Engineer: The target is an SseB N-terminal domain-containing protein from Streptomyces: MAGSDQPRPDAREETERRRRAFAVLLGEFRRTPVLVPLGDGPGPDAERGLLTADLGGVGFILAFSDEQALARYAVARGEAARKWRYRTVLGARLLDVAVPAAGVPCGVALDCADGEGGMVFPPVRGVVPDAVAVDVDGGAGDER

The starting design is a 69-residue minibinder: SSAEEKFKKAEELLKELEKKYGNKDEESRLMVWIIRKLFELLKIADPEDPKYRSIAEILIRKGREALAQ

Folding the sequences together gives this model.
Amino acid sequence: MAGSDQPRPDAREETERRRRAFAVLLGEFRRTPVLVPLGDGPGPDAERGLLTADLGGVGFILAFSDEQALARYAVARGEAARKWRYRTVLGARLLDVAVPAAGVPCGVALDCADGEGGMVFPPVRGVVPDAVAVDVDGGAGDER
Amino acid sequence: SSAEEKFKKAEELLKELEKKYGNKDEESRLMVWIIRKLFELLKIADPEDPKYRSIAEILIRKGREALAQ
């Protein structure tokens, strides 16, 4: 120990463990088919968009690990009687194809009715393609 | 401001959002849940990583907008 007045070593180890855990979860998500409900609207399934939540101009596609996770969301919404139609989509295709097609900064919210069991994949570099990641500088990056 | 200042501001905004919106309607609860998940990512992000700034900016801007309602 270098005599630092920074967080204790066990807190840093826990942080690093959680950071690694997120990277593992992202990789697992990319390899996993998930259920993505279609947005509410008339007409055939092929003309419906994916269900998304809007957080002030940043979208989050709602994805569910299985039918039970989707059912928990339906109950939380008071819509358990609704006939929920969905597409089964590989997580990687959500992040690499559907997110870029959204036309706004967009991430994915997985299992949003599951509290701590759920996860958010934000629209940042390393999670979504760089071309559609949020860039807080907006212009000529002064990165260094 | 420093990464610590952004973190503290984001934490304060999350607490206020949970108080104001946590028991309102399902859309508000979903918003708060997403913001809380983003804050949990901020806790583990490297302050030197550009992702830290991006996540913090999302939290602070959107938290302020929601509280202004």

Where do they meet?

Analyst: All structures and binding effects here are inferred by computation, not observed. The binder's second helix lays L30, W33, I34, L38 and L41 across a largely nonpolar target surface that includes F22, F60, C112, V120 and P122. Binder K37 hydrogen-bonds to the target backbone at G115, E116 and G118, and the third helix reaches target V124 and G56.

Engineer: What do E26K and D46E do together?

Analyst: Predicted stability is about the same, so neither is kept. Binder E26 lies against target A76 and R77, whereas lysine hydrogen-bonds to the R77 backbone. In the binder's loop, the longer E46 forms a salt bridge with target R19. Losing the bond from binder K37 to target G115 may offset these gains.

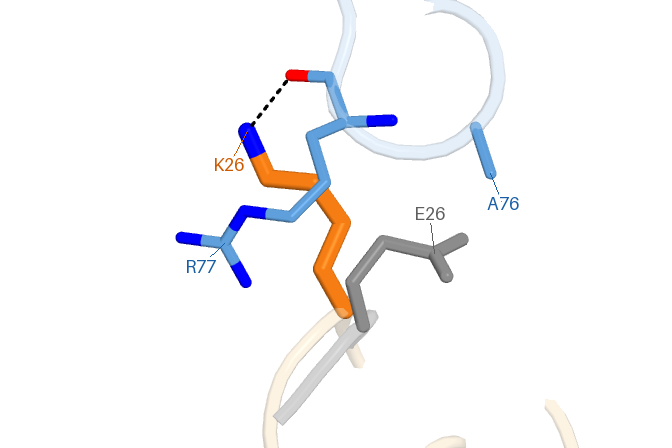
E26K beside target A76 and R77, with the old side chain gray, the new one orange and target residues blue. Only one of the repeated predictions is pictured each time, with dashes for its possible hydrogen bonds; a bond that most other predictions lack is treated as absent in the text.

Engineer: And E26T with I34V?

Analyst: This mutant is predicted to destabilize the complex. Threonine hydrogen-bonds to the backbone of target A76, and valine adds target L55 and V120 to isoleucine's contact with F60. However, binder K62 loses its hydrogen bond to target G56. The pair doesn't reveal which mutation is responsible.

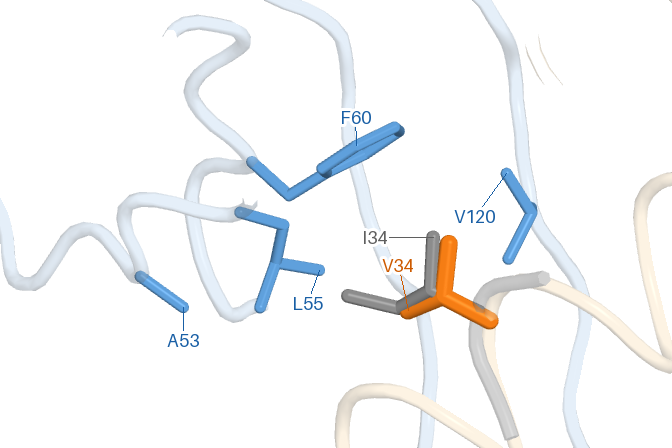
I34V with target A53, L55, F60 and V120.

Engineer: What about L41N, further along the second helix?

Analyst: It is predicted to destabilize the complex greatly. Leucine sits against target F22 and P122. Asparagine trades that for a hydrogen bond to the target's V120 backbone, and binder K37 loses its bonds to target G115 and E116. A polar amide is probably a poor substitute for hydrocarbon between these nonpolar rings.

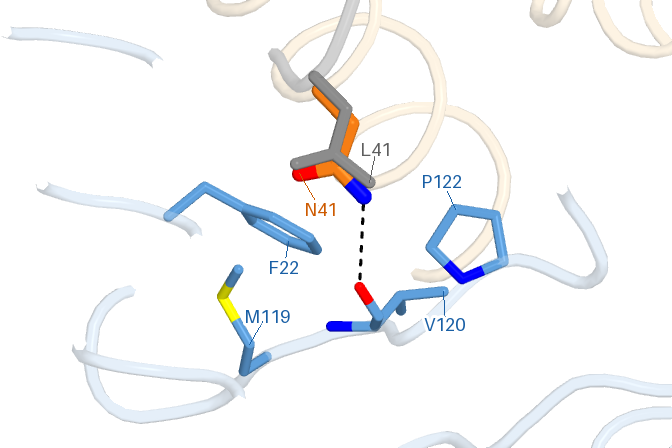
L41N with target F22, M119, V120 and P122.

Engineer: Does E16Q matter?

Analyst: The modelled complex is about as stable as before. This position is on the first helix, where neither side chain keeps a contact with the target. The starting sequence remains the best design so far.

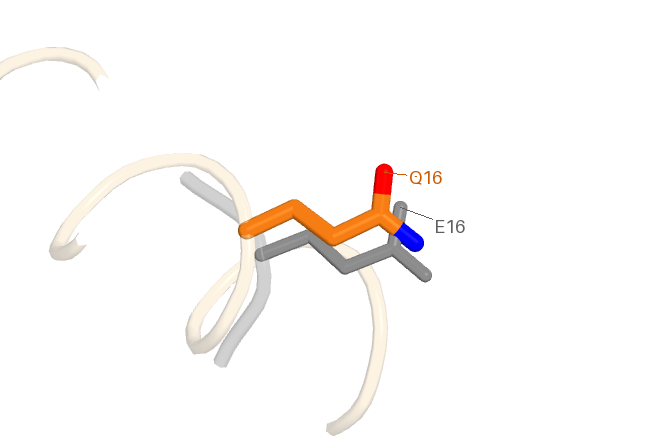
E16Q, with no target residue near enough to draw.

Engineer: How do K51W and S54A fare?

Analyst: They are predicted to stabilize the complex, and both carry forward. On the third helix, lysine touches target V124 and R125, while tryptophan spans V124 and F22. Serine only grazes the target, whereas alanine rests against its D135. Better nonpolar coverage is a plausible reason, though neither mutation can take sole credit.

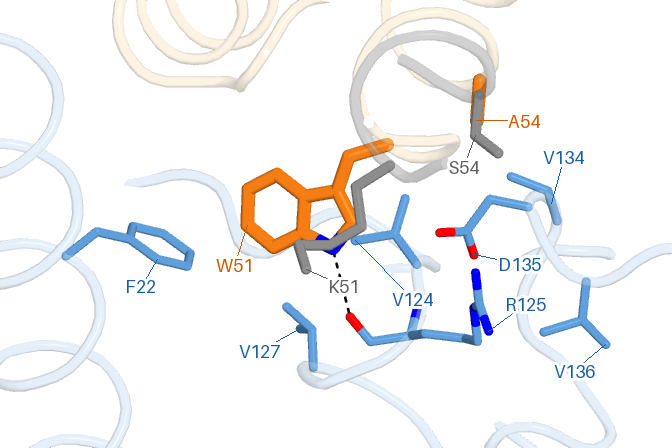
K51W and S54A with target F22, V124, R125 and D135.

Engineer: What happens with L38M on that background?

Analyst: The prediction is a less stable complex, so leucine stays. Methionine keeps the second helix's contact with target F60 and adds V120, but binder W51 loses target F22 and binder I58 loses target V58. The longer, more flexible chain may disturb the neighboring helix's fit.

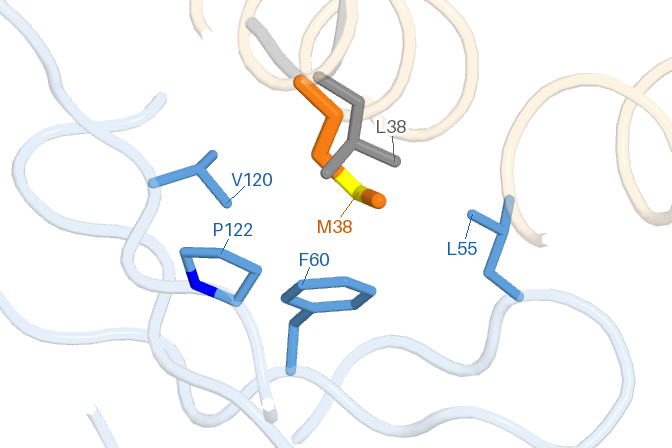
L38M with target L55, F60, V120 and P122.

Engineer: And A45I, in the loop after that helix?

Analyst: It is predicted to stabilize the complex and joins the best design so far. The contacts explain little, as alanine only brushes target R19 and isoleucine only brushes T15. Binder D49 no longer sits close to target D135, which might ease repulsion between their negative charges.

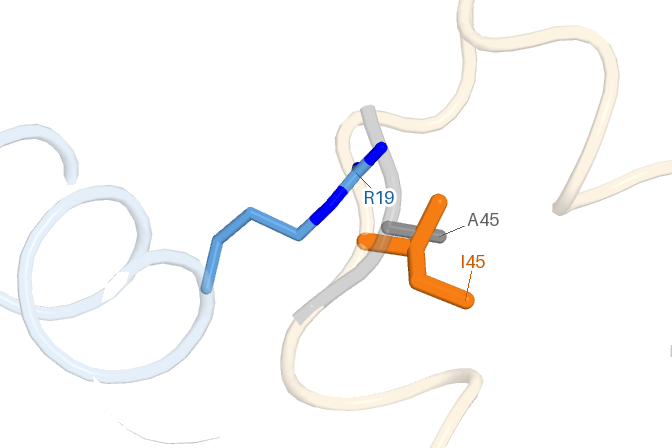
A45I beside target R19.

Engineer: What if E26K is paired with W51L?

Analyst: Together they are predicted to stabilize the complex further, and both are kept. Lysine again hydrogen-bonds to the backbone of target R77. Leucine retains target F22 and V124 while giving up tryptophan's contacts with R19, R125 and V127. Binder L38 also shifts from target F60 to V120 and P122. The smaller residue may let the helices settle differently, but its effect isn't separated from the lysine's.

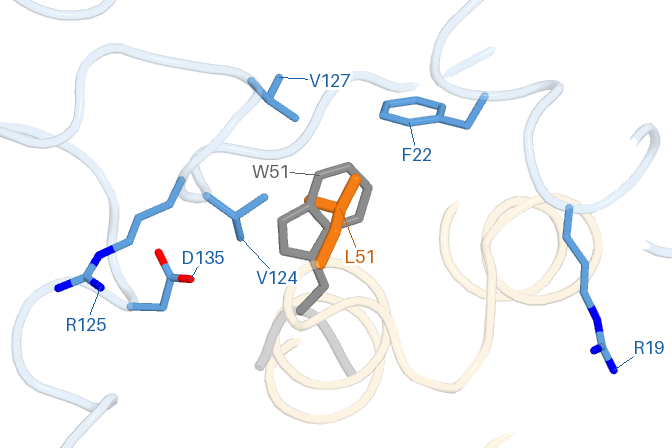
W51L with target R19, F22, V124, R125 and V127.

Engineer: How about P47M?

Analyst: Computed stability hardly moves, and proline stays. It leans on target R19 from the binder's loop, while methionine finds no lasting partner, so that contact seems to contribute little.

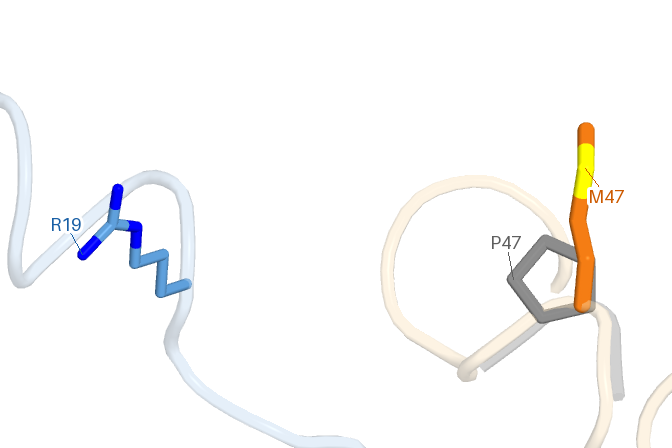
P47M beside target R19.

Engineer: What about I34V with D46S?

Analyst: The pair is predicted to be roughly neutral and isn't adopted. Valine, a carbon shorter, still reaches target F60, which may be enough there. The backbone hydrogen bond between binder residue 46 and target R19 disappears without an evident net cost.

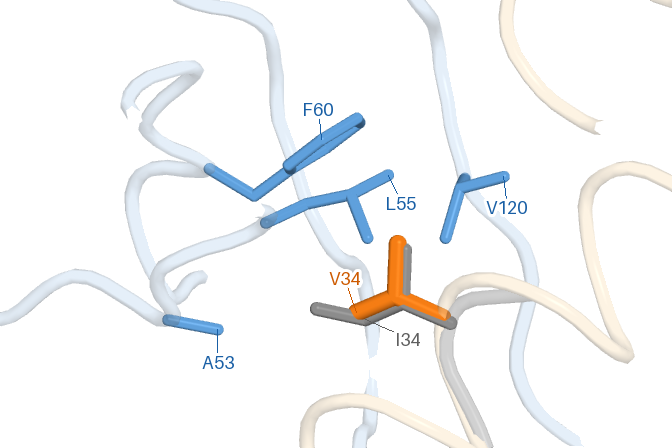
I34V among target A53, L55, F60 and V120.

Engineer: What does L51F do?

Analyst: It is predicted to destabilize the complex sharply. Phenylalanine touches target F22 and V124 just as leucine does, but binder L38 and L41 lose target V120, and binder K37 lies less closely against target G118. The rigid ring may displace the second helix. Size alone is a doubtful explanation, since the larger tryptophan is part of an earlier improvement.

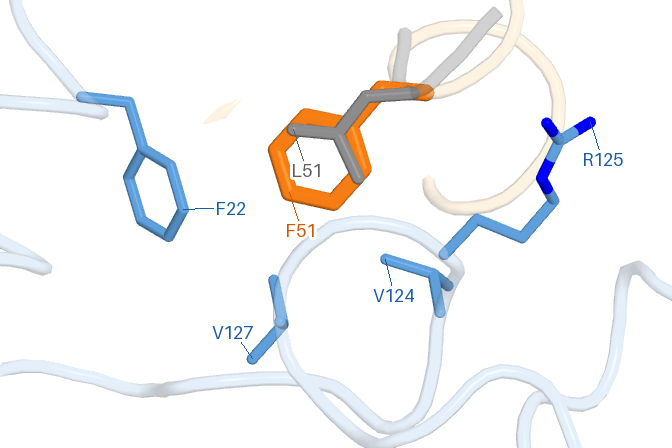
L51F with target F22, V124, R125 and V127.

Engineer: And D46S by itself?

Analyst: No appreciable change is predicted, so aspartate remains. Serine touches target R19 without the backbone hydrogen bond. Binder I44 loses its backbone bond to target F22, while binder I45 gains one to target R18, perhaps in compensation. This also suggests that I34V is close to neutral when combined with D46S.

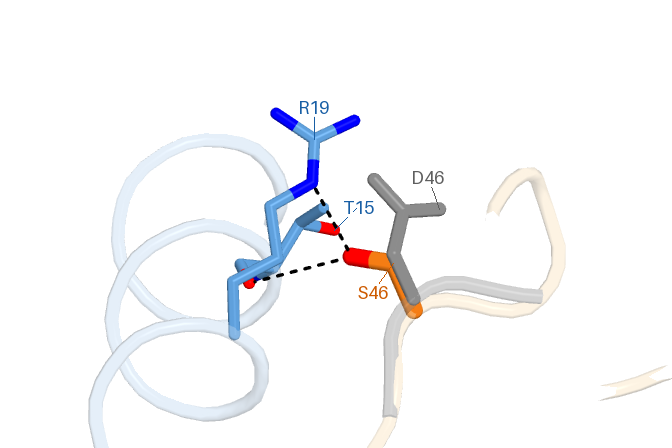
D46S with target T15 and R19.

Engineer: How does a mutant with E27H and I35T compare?

Analyst: It is expected to destabilize the complex and is dropped. Histidine gives up the salt bridge from binder E27 to target R77, and the small, polar threonine barely reaches target L55, which isoleucine covers. Either loss along the second helix could matter.

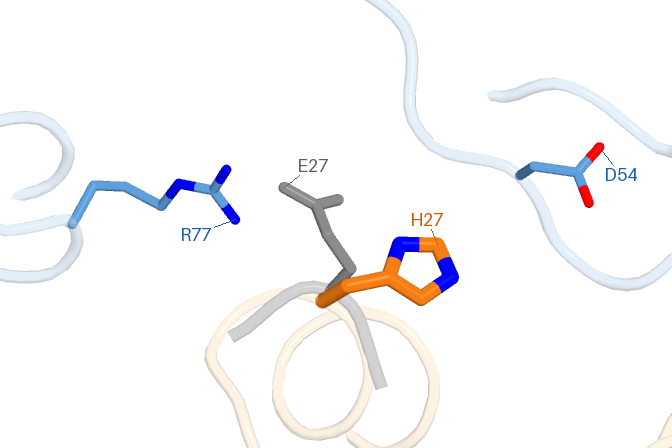
E27H with target D54 and R77.

Engineer: What about E27Q alone?

Analyst: Predicted stability is essentially unchanged, and glutamate stays. Neutral glutamine also loses the salt bridge to target R77, so that bridge appears dispensable. This points toward I35T in the previous mutant, although histidine could carry a penalty of its own.

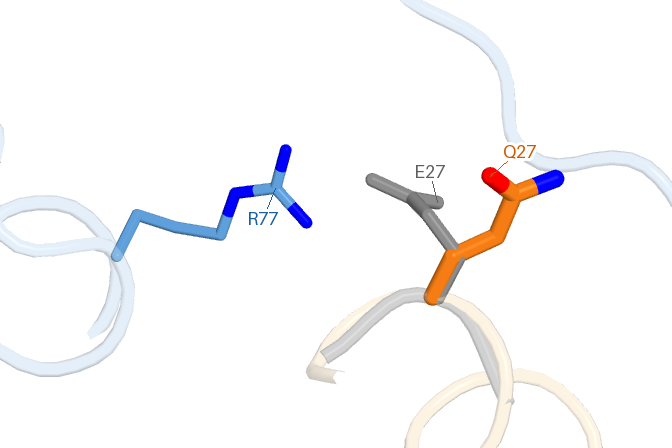
E27Q beside target R77.

Engineer: And I45M with A54N?

Analyst: These are predicted to destabilize the complex. In the best design so far, binder I45 rests on target F22, a contact methionine doesn't hold, and binder I44 loses its backbone bond to F22 as well. Asparagine keeps alanine's contact with target V124 but exchanges D135 for V136. A looser loop or a bulkier polar group at 54 could be the cause.

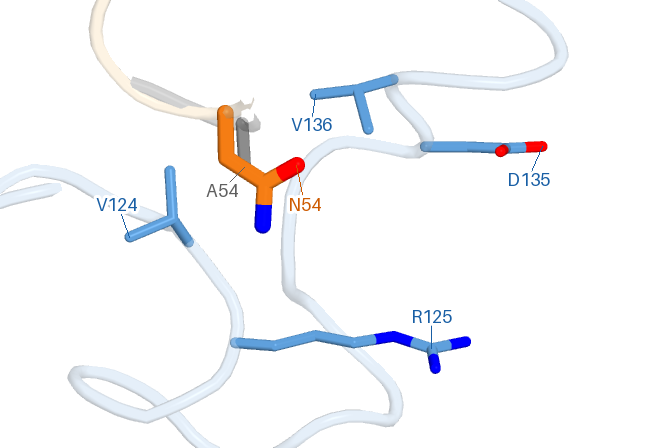
A54N with target V124, R125, D135 and V136.

Engineer: What does I44L change?

Analyst: Very little in predicted stability, so isoleucine is retained. At the end of the second helix, either isomer touches target A21 and F22 and keeps the backbone hydrogen bond to F22. The branching seems unimportant here.

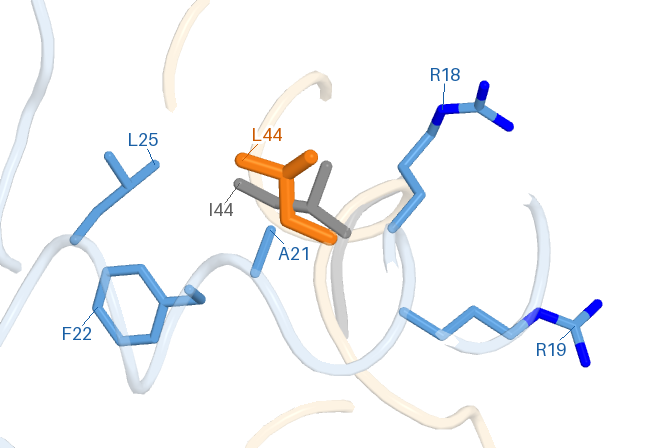
I44L with target R18, R19, A21, F22 and L25.

Engineer: Which design comes out best overall?

Analyst: The one carrying E26K, A45I, K51L and S54A relative to the start: SSAEEKFKKAEELLKELEKKYGNKDKESRLMVWIIRKLFELLKIIDPEDPLYRAIAEILIRKGREALAQ

It is predicted to form a far more stable complex than the starting design, and its interface is modelled with confidence.

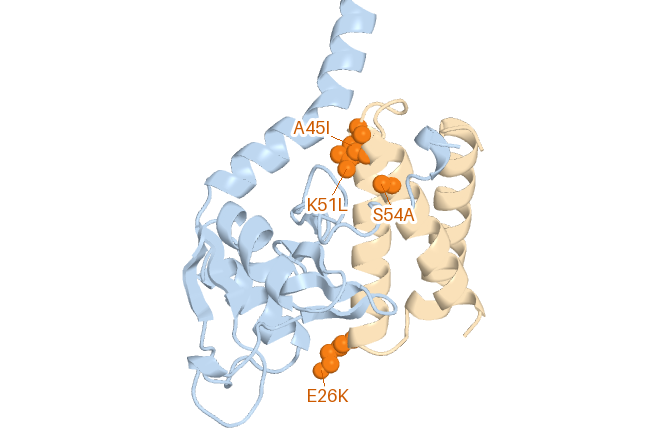
The final complex, with the target pale blue, the binder pale orange and the side chains from E26K, A45I, K51L and S54A as orange spheres.

Engineer: So what does this target want from a binder?

Analyst: The predictions favor a nonpolar face on the second helix. The clearest cases are binder L41, against target F22, V120 and P122, and leucine over methionine at 38. Binder I35 probably helps by covering target L55. Binder L30, W33 and the backbone-binding K37 also sit in the interface, though no mutation tests them.

Around target F22 and V124, the favored binder combination is isoleucine at 45, leucine at 51 and a small alanine at 54, with isoleucine or leucine at 44. Lysine at 26 reaches the backbone of target R77, but is favored only as part of a pair. Binder positions 16, 27, 46 and 47 tolerate the single substitutions tried, and 34 appears to accept valine.

The predictions argue most strongly against a polar asparagine at 41 and phenylalanine at 51. They favor preserving the close nonpolar fit over adding salt bridges at its edge.